# Substitutions in a nanobody against a Streptomyces TOBE domain-containing protein

Target sequence, possibly one domain of the full protein: MYVTHDQAEVMSLSDRIAVFMHGRLQQVGTPTEIYETPATPEVAGFIGRCNLLEGRVDSTEGETVQVELAKTGQRLRVAGVCSAGSSATVGLRSERITLTDRADAPHDGAVNVLRARIEQCSYTGARFEYELSVGGLRVHAESPVRHTDGEINLIIRPDDCLLFPAQV

Starting nanobody (VHH): QVQLQESGGGLVQPGGSLRLSCAASGSIFNILGMGWYRQAPGKQREQVATIYATGSTNYADSVKGRFTISRDNAKNTVYLQMNSLKPEDTAVYYCNAKRRGYRNRVESSWGQGTQVTVSS

Co-folded model of the target and the binder:
């Protein structure tokens, strides 16, 4: 089915779809590719639930970068390549964030651990949805289980992060 | 998934110039950076120049001030302008592209290489 309007358009062509935004081609791929590897923050935000966090790349090491989040100053390790000093948006799919009540969250450097406060919890019949505050930054996450109110740890793998450099 | 086609290599005298081109095709979305590496006989492949999706560039110390990397987005092509060439620049030059693949893996694609020979 083909739907046309000013914001976004999706066109199906065999097993591939094309996403247009404001008349400009943004991405062509299978539905899985577009969902899992969106080419732009606009595509990521259009399809599914994705937190978009602004930051700056402050260091690089191999195929991993460290991004300092603009609002909180907290750092995330993100898989990808980008020059240090670049502005970037980090995308976090709500279902890729792991929540844990445990005070002894891993510190081996393999994952990111962010401290958050639970501000709202909703039950959808299948999962719990959380609105969280990470140093004042609003983050949405999903969990199959109910967590104790108050403070909680977010566990985020570097390769579950999407990296969108600011320059186009 | 990304195909890279290099061109522009050849034989040149010391002090001369060459311009390498690398055209990308195939799965060109999600490219994080493209660049050039080189390998001289008996040596390991080394990074020469990279241009990132942001437009930012990075150069090896041995080529700074002499080489310039640039990009033509309409043609999905990256260029390496090599000036003031020295015999030590003699190598096979490989184009490289890094993209974000499935599960956010960084995937490298390589060209077949183009020979640059600097000799009198």
């Amino acid at each position: 089915m083909y739907v046309t309007h000013d914001q976004a358009e999706v066109m199906s062509l065999s097993d591939r779809i094309a996403v247009f935004m404001h008349g400009r081609l943004q991405q062509v791929g299978t539905p899985t590719e577009i969902y899992e590897t969106p080419a732009t923050p606009e595509v990521a935000g259009f399809i599914g639930r994705c937190n978009l966090l602004e930051g700056r790349v402050d260091s690089t090491e191999g195929e991993t970068v460290q991004v300092e989040l603009a609002k909180t100053g907290q750092r995330l390790r993100v898989a990808g390549v980008c020059s240090a000093g670049s502005s970037a948006t980090v995308g976090l799919r709500s279902e890729r964030i792991t929540l844990t009540d445990r005070a002894d969250a891993p510190h081996d450097g393999a994952v990111n651990v962010l401290r958050a406060r639970i501000e709202q919890c909703s039950y959808t019949g299948a999962r719990f949805e959380y609105e969280l505050s990470v140093g004042g930054l609003r983050v949405h996450a999903e969990s199959p289980v109910r967590h104790t109110d108050g403070e909680i740890n977010l566990i985020i793998r570097p390769d579950d992060c999407l990296l969108f450099p600011a320059q186009v | 998934q990304v195909q890279l086609q290099e061109s522009g290599g050849g034989l040149v005298q010391p002090g001369g110039s060459l311009r390498l081109s690398c055209a990308a095709s195939g799965s060109i979305f999600n490219i994080l950076g493209m660049g050039w590496y080189r390998q001289a006989p008996g040596k390991q492949r080394e990074q020469v120049a990279t241009i990132y999706a942001t437009g930012s560039t990075n150069y090896a110390d041995s080529v700074k001030g002499r080489f310039t990397i640039s990009r033509d987005n309409a043609k999905n092509t990256v260029y390496l302008q090599m000036n003031s060439l020295k015999p030590e620049d003699t190598a096979v030059y490989y184009c490289n592209a890094k993209r974000r693949g499935y599960r956010n893996r960084v995937e490298s694609s390589w060209g077949q290489g183009t020979q640059v020979t600097v000799s009198s």

The site includes the target's Leu25–Val28 strand, its Thr37–Ala39 loop, Glu63, the Ala79–Ser86 stretch and the C-terminal Asp159–Val168 segment. Numbering is sequential along each chain and follows no antibody scheme. All structures and effects on binding here are computed, not measured.

## Step 1: N30E, K98F, V106P

These substitutions alter CDR1 and CDR3 of the starting nanobody, which has no reliable placement on the target and so no assignable contacts. The combination is computed to be unfavorable. The variant cannot be placed either, leaving the loss unexplained.

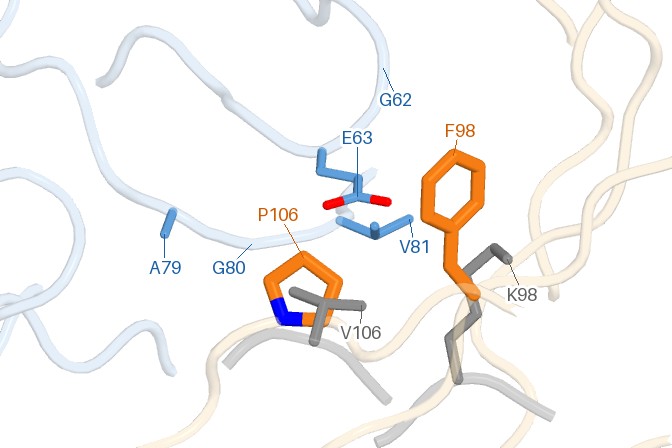
V106P and K98F near target Glu63 and Ala79–Val81, with old side chains gray, new ones orange and target residues blue. Here and below, any dashes link polar atoms that lie close in one sampled model; a bond that most other predictions lack is treated as absent in the text.

## Step 2: G33Y, Y102I, V106D

Again from the start, CDR1 gains an aromatic ring, while CDR3 loses one and gains an acid. The result is a poorer predicted binder, still without a trustworthy pose. The starting sequence remains the current lead.

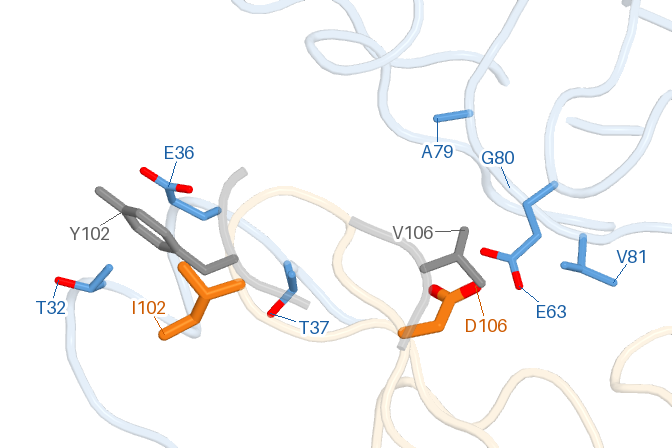
Y102I and V106D with target Glu36, Thr37, Glu63 and Val81.

## Step 3: S27D, A53V

Neither Ser27 in CDR1 nor Ala53 in CDR2 has a known partner. The pair is favored by the calculation and becomes the current lead, now with a defined pose.

Val53 rests against target Pro165 and Gln167, and its backbone hydrogen-bonds to that of target Val168. Asp27 makes no consistent contact, so valine's added nonpolar surface is the likelier contributor, though the two are not tested separately.

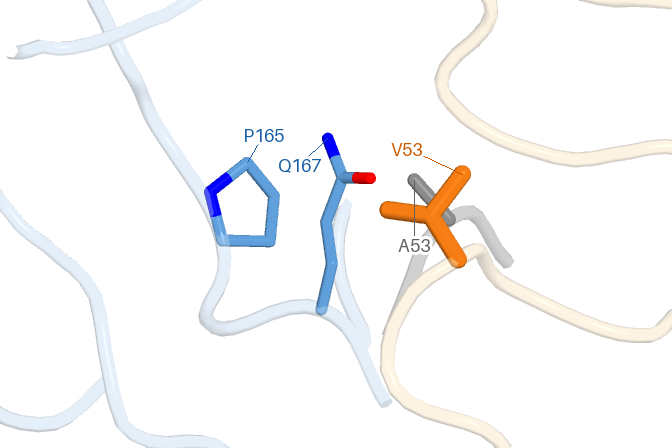
A53V with target Pro165 and Gln167.

## Step 4: N30S, Y52W

In CDR1, Asn30 touches target Thr37 and hydrogen-bonds to its backbone. In CDR2, Tyr52 lies against target Cys82 and Ser83. Replacing both brings a large predicted loss, and the pose becomes uncertain. Serine may be too short for the hydrogen bond, or tryptophan too bulky.

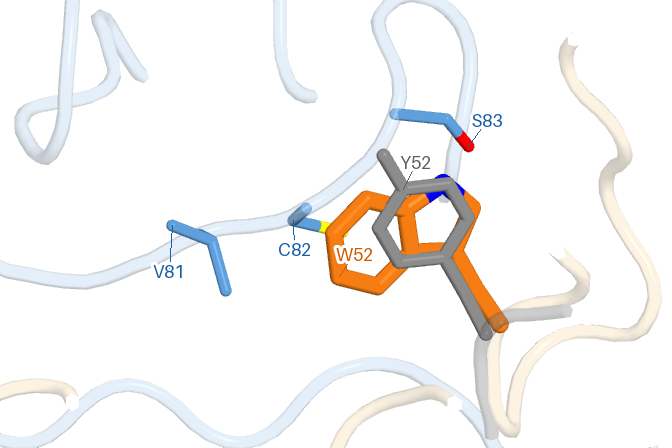
Y52W with target Val81, Cys82 and Ser83.

## Step 5: N30S, G55R

The same Asn30 substitution now accompanies a change at CDR2's Gly55, which only grazes target Val168. The calculation strongly disfavors the pair and yields no dependable pose. Suspicion falls on the shared N30S, although arginine could also disturb a turn that suits glycine.

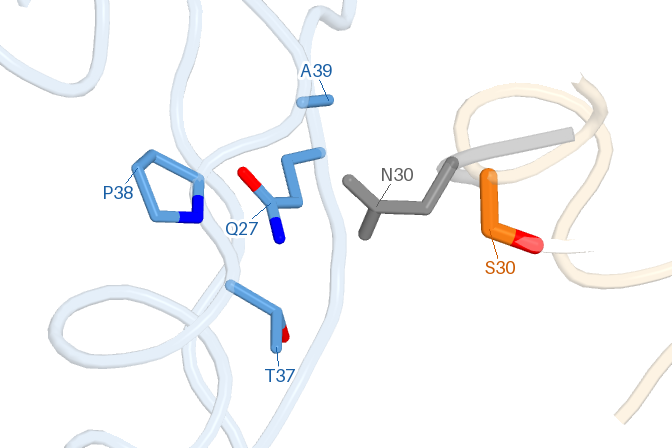
N30S with target Gln27 and Thr37–Ala39.

## Step 6: T54Y, R103I, V106F

CDR2's Thr54 sits against target Pro165. In CDR3, Arg103 forms a salt bridge with target Asp160 but lies near target Arg96 and Arg157, while Val106 contacts target Glu63, Gly80 and Val81.

This is a much poorer predicted binder, with no settled placement. Any relief of charge repulsion is perhaps outweighed by the missing salt bridge or by crowding from two new rings.

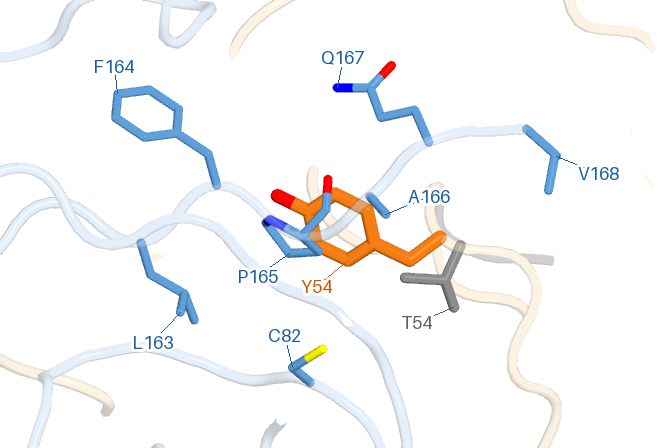
T54Y overlaid on the earlier pose, with target Leu163–Val168.

## Step 7: G33A, R100K

Gly33 in CDR1 has no regular partner. Arg100 in CDR3 hydrogen-bonds to the backbone of target Pro38 and Leu163 and leans on target Phe164. The pair gives a large predicted gain and is carried forward.

Lys100 keeps those hydrogen bonds without the Phe164 contact, and Ala33 brushes target Val81. The binder's Asn30 and Leu32 now reach target Ala39 and Gly80, respectively, though its Asn104 loses a bond to target Cys161. Alanine may stiffen CDR1, or lysine may allow a closer fit.

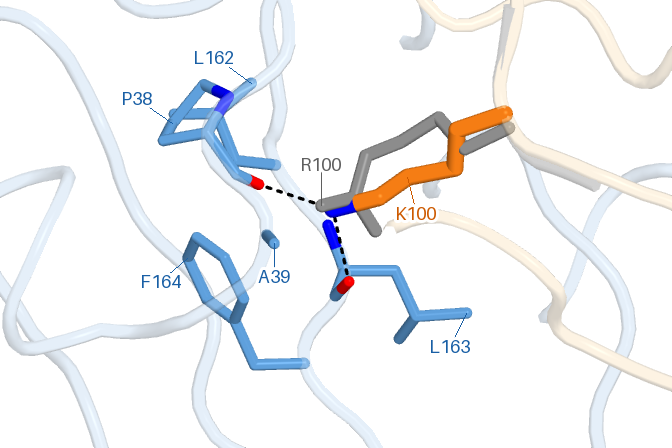
R100K with target Pro38, Leu163 and Phe164.

## Step 8: F29I, N104V

CDR1's Phe29 covers the target's Leu25–Val28 strand, and CDR3's Asn104 hydrogen-bonds to the backbone of target Asp159. The substitutions are predicted to destabilize the complex greatly.

Ile29 leaves the strand for target Ala39, and Val104 hardly reaches Asp159. The binder's Lys100 switches partners and its Lys98 gains a salt bridge to target Glu63, which apparently cannot make up for the lost ring and amide.

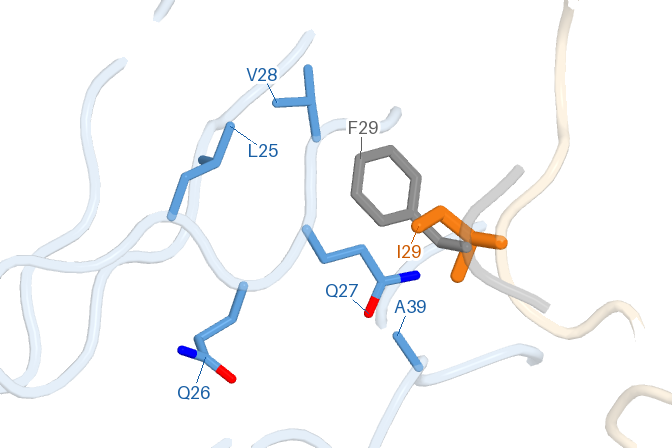
F29I with target Leu25–Val28 and Ala39.

## Step 9: T54R, K98H

Thr54 touches target Pro165, and CDR3's Lys98 lies against target Val81. The variant is computed to be highly unfavorable and cannot be placed reliably. As in step 6, position 54 may lack room for a large residue, but histidine could also be a poor substitute for lysine's flexible chain.

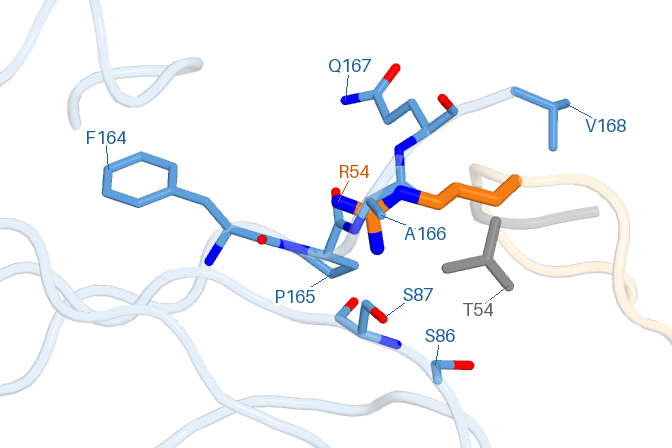
T54R overlaid on the earlier pose, with target Ser86 and Phe164–Val168.

## Step 10: Y52F, S56D, R99Y

In CDR2, Tyr52 contacts target Cys82 and Ser83, and Ser56 hydrogen-bonds to that same serine. CDR3's Arg99 has no steady partner. Together the substitutions are predicted to stabilize the complex, and all three join the current lead.

Phe52 extends its contact to target Val81. Asp56 rests on target Ser83 and hydrogen-bonds to target Ser86, while Tyr99 finds no lasting partner. The binder's Asn30 adds a hydrogen bond to target Thr37, and its Asn104 regains target Cys161 and touches Leu162, although some packing is lost elsewhere. A better-seated CDR2 is a plausible cause.

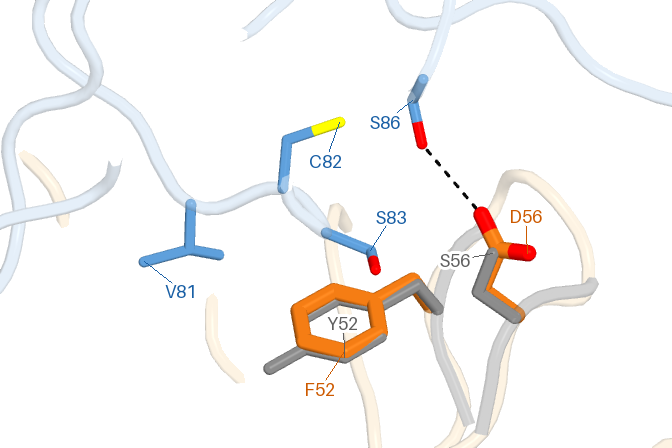
Y52F and S56D with target Val81–Ser83 and Ser86.

## Step 11: N30G, D56Y, K100I

All three original residues hydrogen-bond to the target: Asn30 to Thr37, Asp56 to Ser86, and Lys100 to Pro38 and Leu163. A large predicted loss follows, with no credible pose. Removing polar anchors from all three CDRs at once is the likely reason.

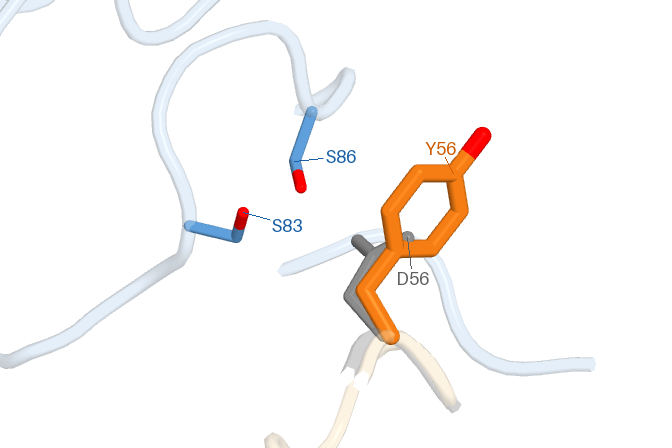
D56Y overlaid on the earlier pose, with target Ser83 and Ser86.

## Step 12: F29Y, V106L

Phe29 lies along target Leu25–Val28, and Val106 meets target Glu63 and Gly80. Predicted binding is essentially unchanged, so the current lead stays.

Tyr29 holds the strand except for Leu25, and Leu106 keeps valine's partners. The binder's Asn30 loses its added bond, and Lys100 shifts to the backbone of target Ala79 and Cys161. Both substitutions seem conservative enough to preserve the packing.

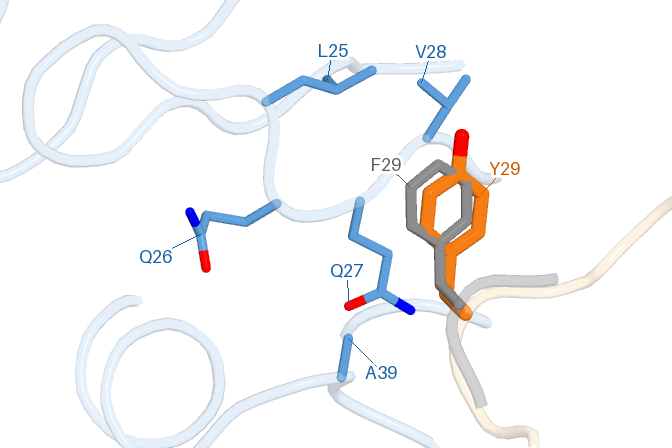
F29Y with target Leu25–Val28 and Ala39.

## Step 13: L32R, V53L, R105K

CDR1's Leu32 nestles among target Gly80, Val81 and Pro165. Val53 touches target Pro165 and Gln167, and CDR3's Arg105 forms a salt bridge with target Asp159. This set is disfavored by the calculation.

Leu53 and Lys105 retain those contacts. Arg32 leaves Gly80 and Val81 to hydrogen-bond with the backbone of target Ala39 and Leu163, while the binder's Lys100 loses its bonds. Arginine may be competing with that lysine while giving up nonpolar packing.

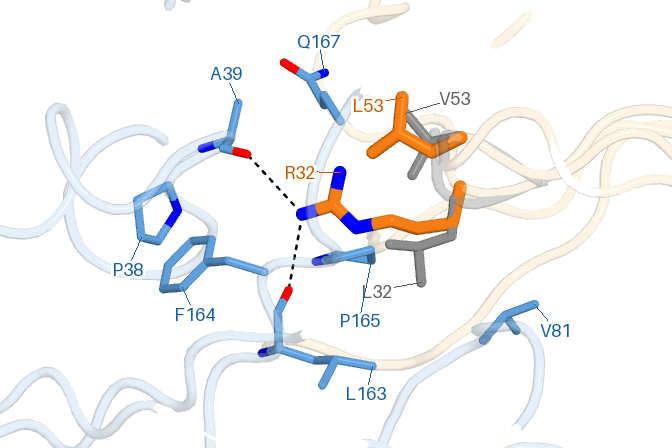
L32R and V53L with target Ala39, Leu163, Pro165 and Gln167.

## Step 14: L32K, R105Y

Leu32, in its nonpolar patch, and Arg105, paired with target Asp159, are replaced again. The calculation finds this pair very unfavorable.

Lys32 only skims its neighbors, Tyr105 touches Asp159 without a charge to pair with it, and the binder's Lys100 changes partners. Losing the salt bridge as well as the leucine packing could explain the steeper drop than in step 13.

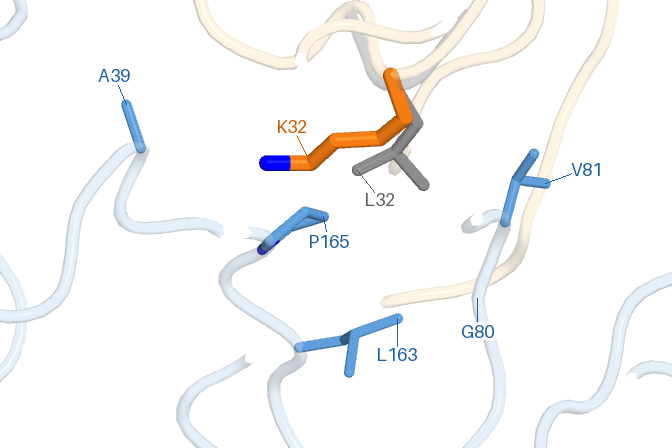
L32K with target Ala39, Val81, Leu163 and Pro165.

## Step 15: F29Y, L32P

Both substitutions fall in CDR1, at Phe29 on the target strand and Leu32 against target Gly80, Val81 and Pro165. They make a far poorer predicted binder.

Tyr29 sits as it does in step 12, where it is tolerated, which points toward the proline. Pro32 reaches only target Val81 and may also distort the loop.

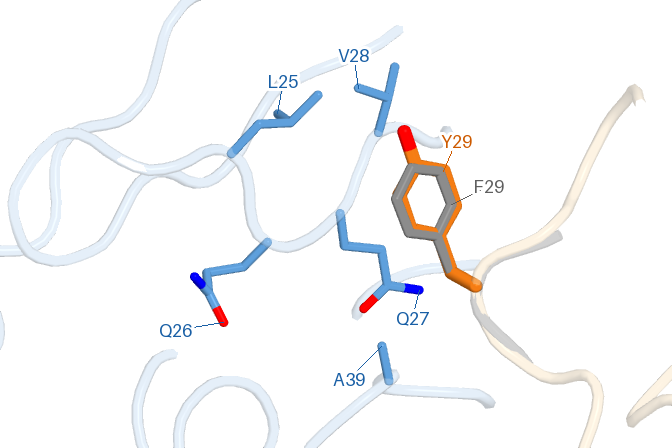
F29Y beside target Leu25–Val28 and Ala39.

## Step 16: F29E, T54G

Phe29 contacts target Leu25–Val28, and Thr54 contacts target Pro165. The predicted loss is large, and no clear pose remains. Glutamate probably cannot replace the ring's broad face, and glycine offers no side chain for packing.

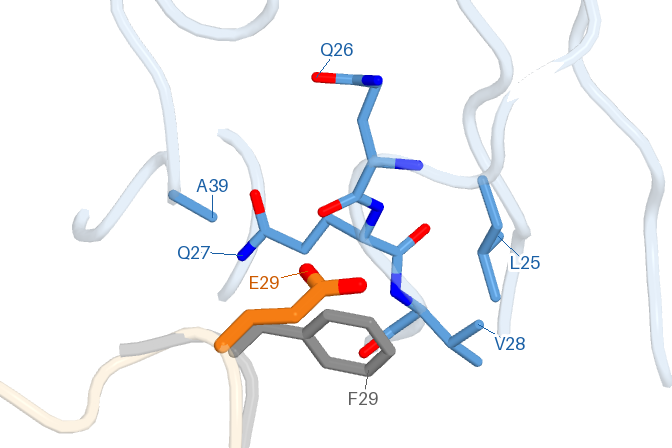
F29E overlaid on the earlier pose, with target Leu25–Val28.

## Step 17: N30Y, A33L

Asn30 hydrogen-bonds to the backbone and side chain of target Thr37, while Ala33 just reaches target Val81. The pair is strongly disfavored by the calculation.

Tyr30 still touches Thr37 but hydrogen-bonds to target Gln27 instead. Leu33 presses on Val81, the binder's Leu32 loses target Gly80, and its Arg103 approaches the like-charged target Arg96. The added bulk may push the loops out of position.

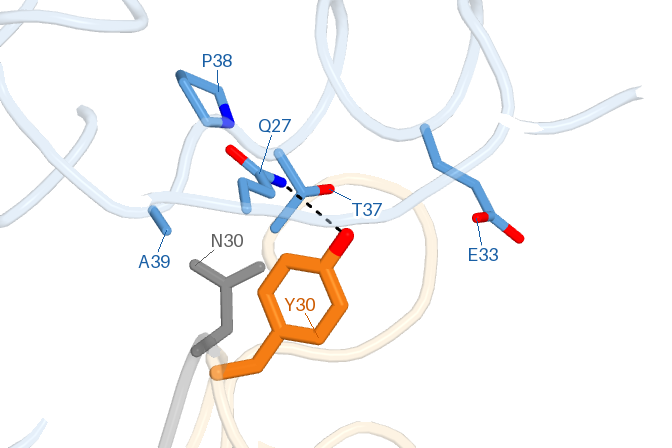
N30Y with target Gln27, Glu33 and Thr37.

## The final design

The best design comes from step 10 and carries S27D, G33A, Y52F, A53V, S56D, R99Y and R100K. It is a far better predicted binder than the start, with a confidently modelled interface.

Final sequence: QVQLQESGGGLVQPGGSLRLSCAASGDIFNILAMGWYRQAPGKQREQVATIFVTGDTNYADSVKGRFTISRDNAKNTVYLQMNSLKPEDTAVYYCNAKYKGYRNRVESSWGQGTQVTVSS

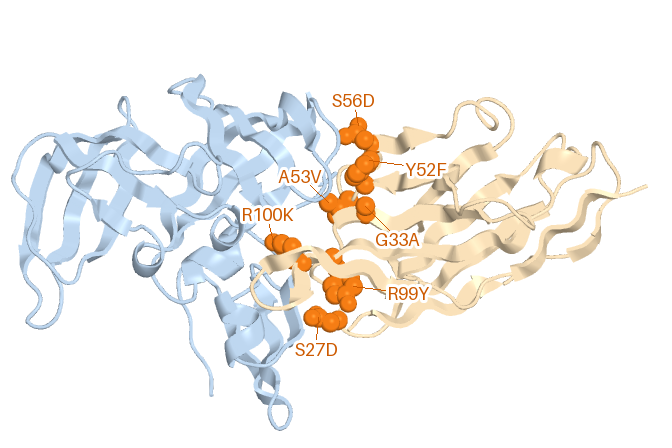
The final complex, with the target pale blue, the binder pale orange and side chains that differ from the start as orange spheres.

## What this target wants from a binder

Because the substitutions come in groups, preferences at single positions are inferences. In CDR1, the predictions favor an aromatic residue at 29 along the target's Leu25–Val28 strand, asparagine at 30 for target Thr37, leucine at 32 against target Val81 and Pro165, and a small alanine at 33.

In CDR2, they favor phenylalanine at 52 over target Val81–Ser83, compact branched residues at 53 and 54 beside target Pro165, and a short hydrogen-bonding residue at 56. In CDR3, they favor Lys98 against target Val81, Lys100 and Asn104 for exposed target backbone, a positive charge at 105 for target Asp159, and valine or leucine at 106.

The calculations disfavor variants that remove the ring at 29, replace Asn30, put a charge or proline at 32, add bulk at 33, 52 or 54, or exchange CDR3's polar anchors for hydrophobic side chains.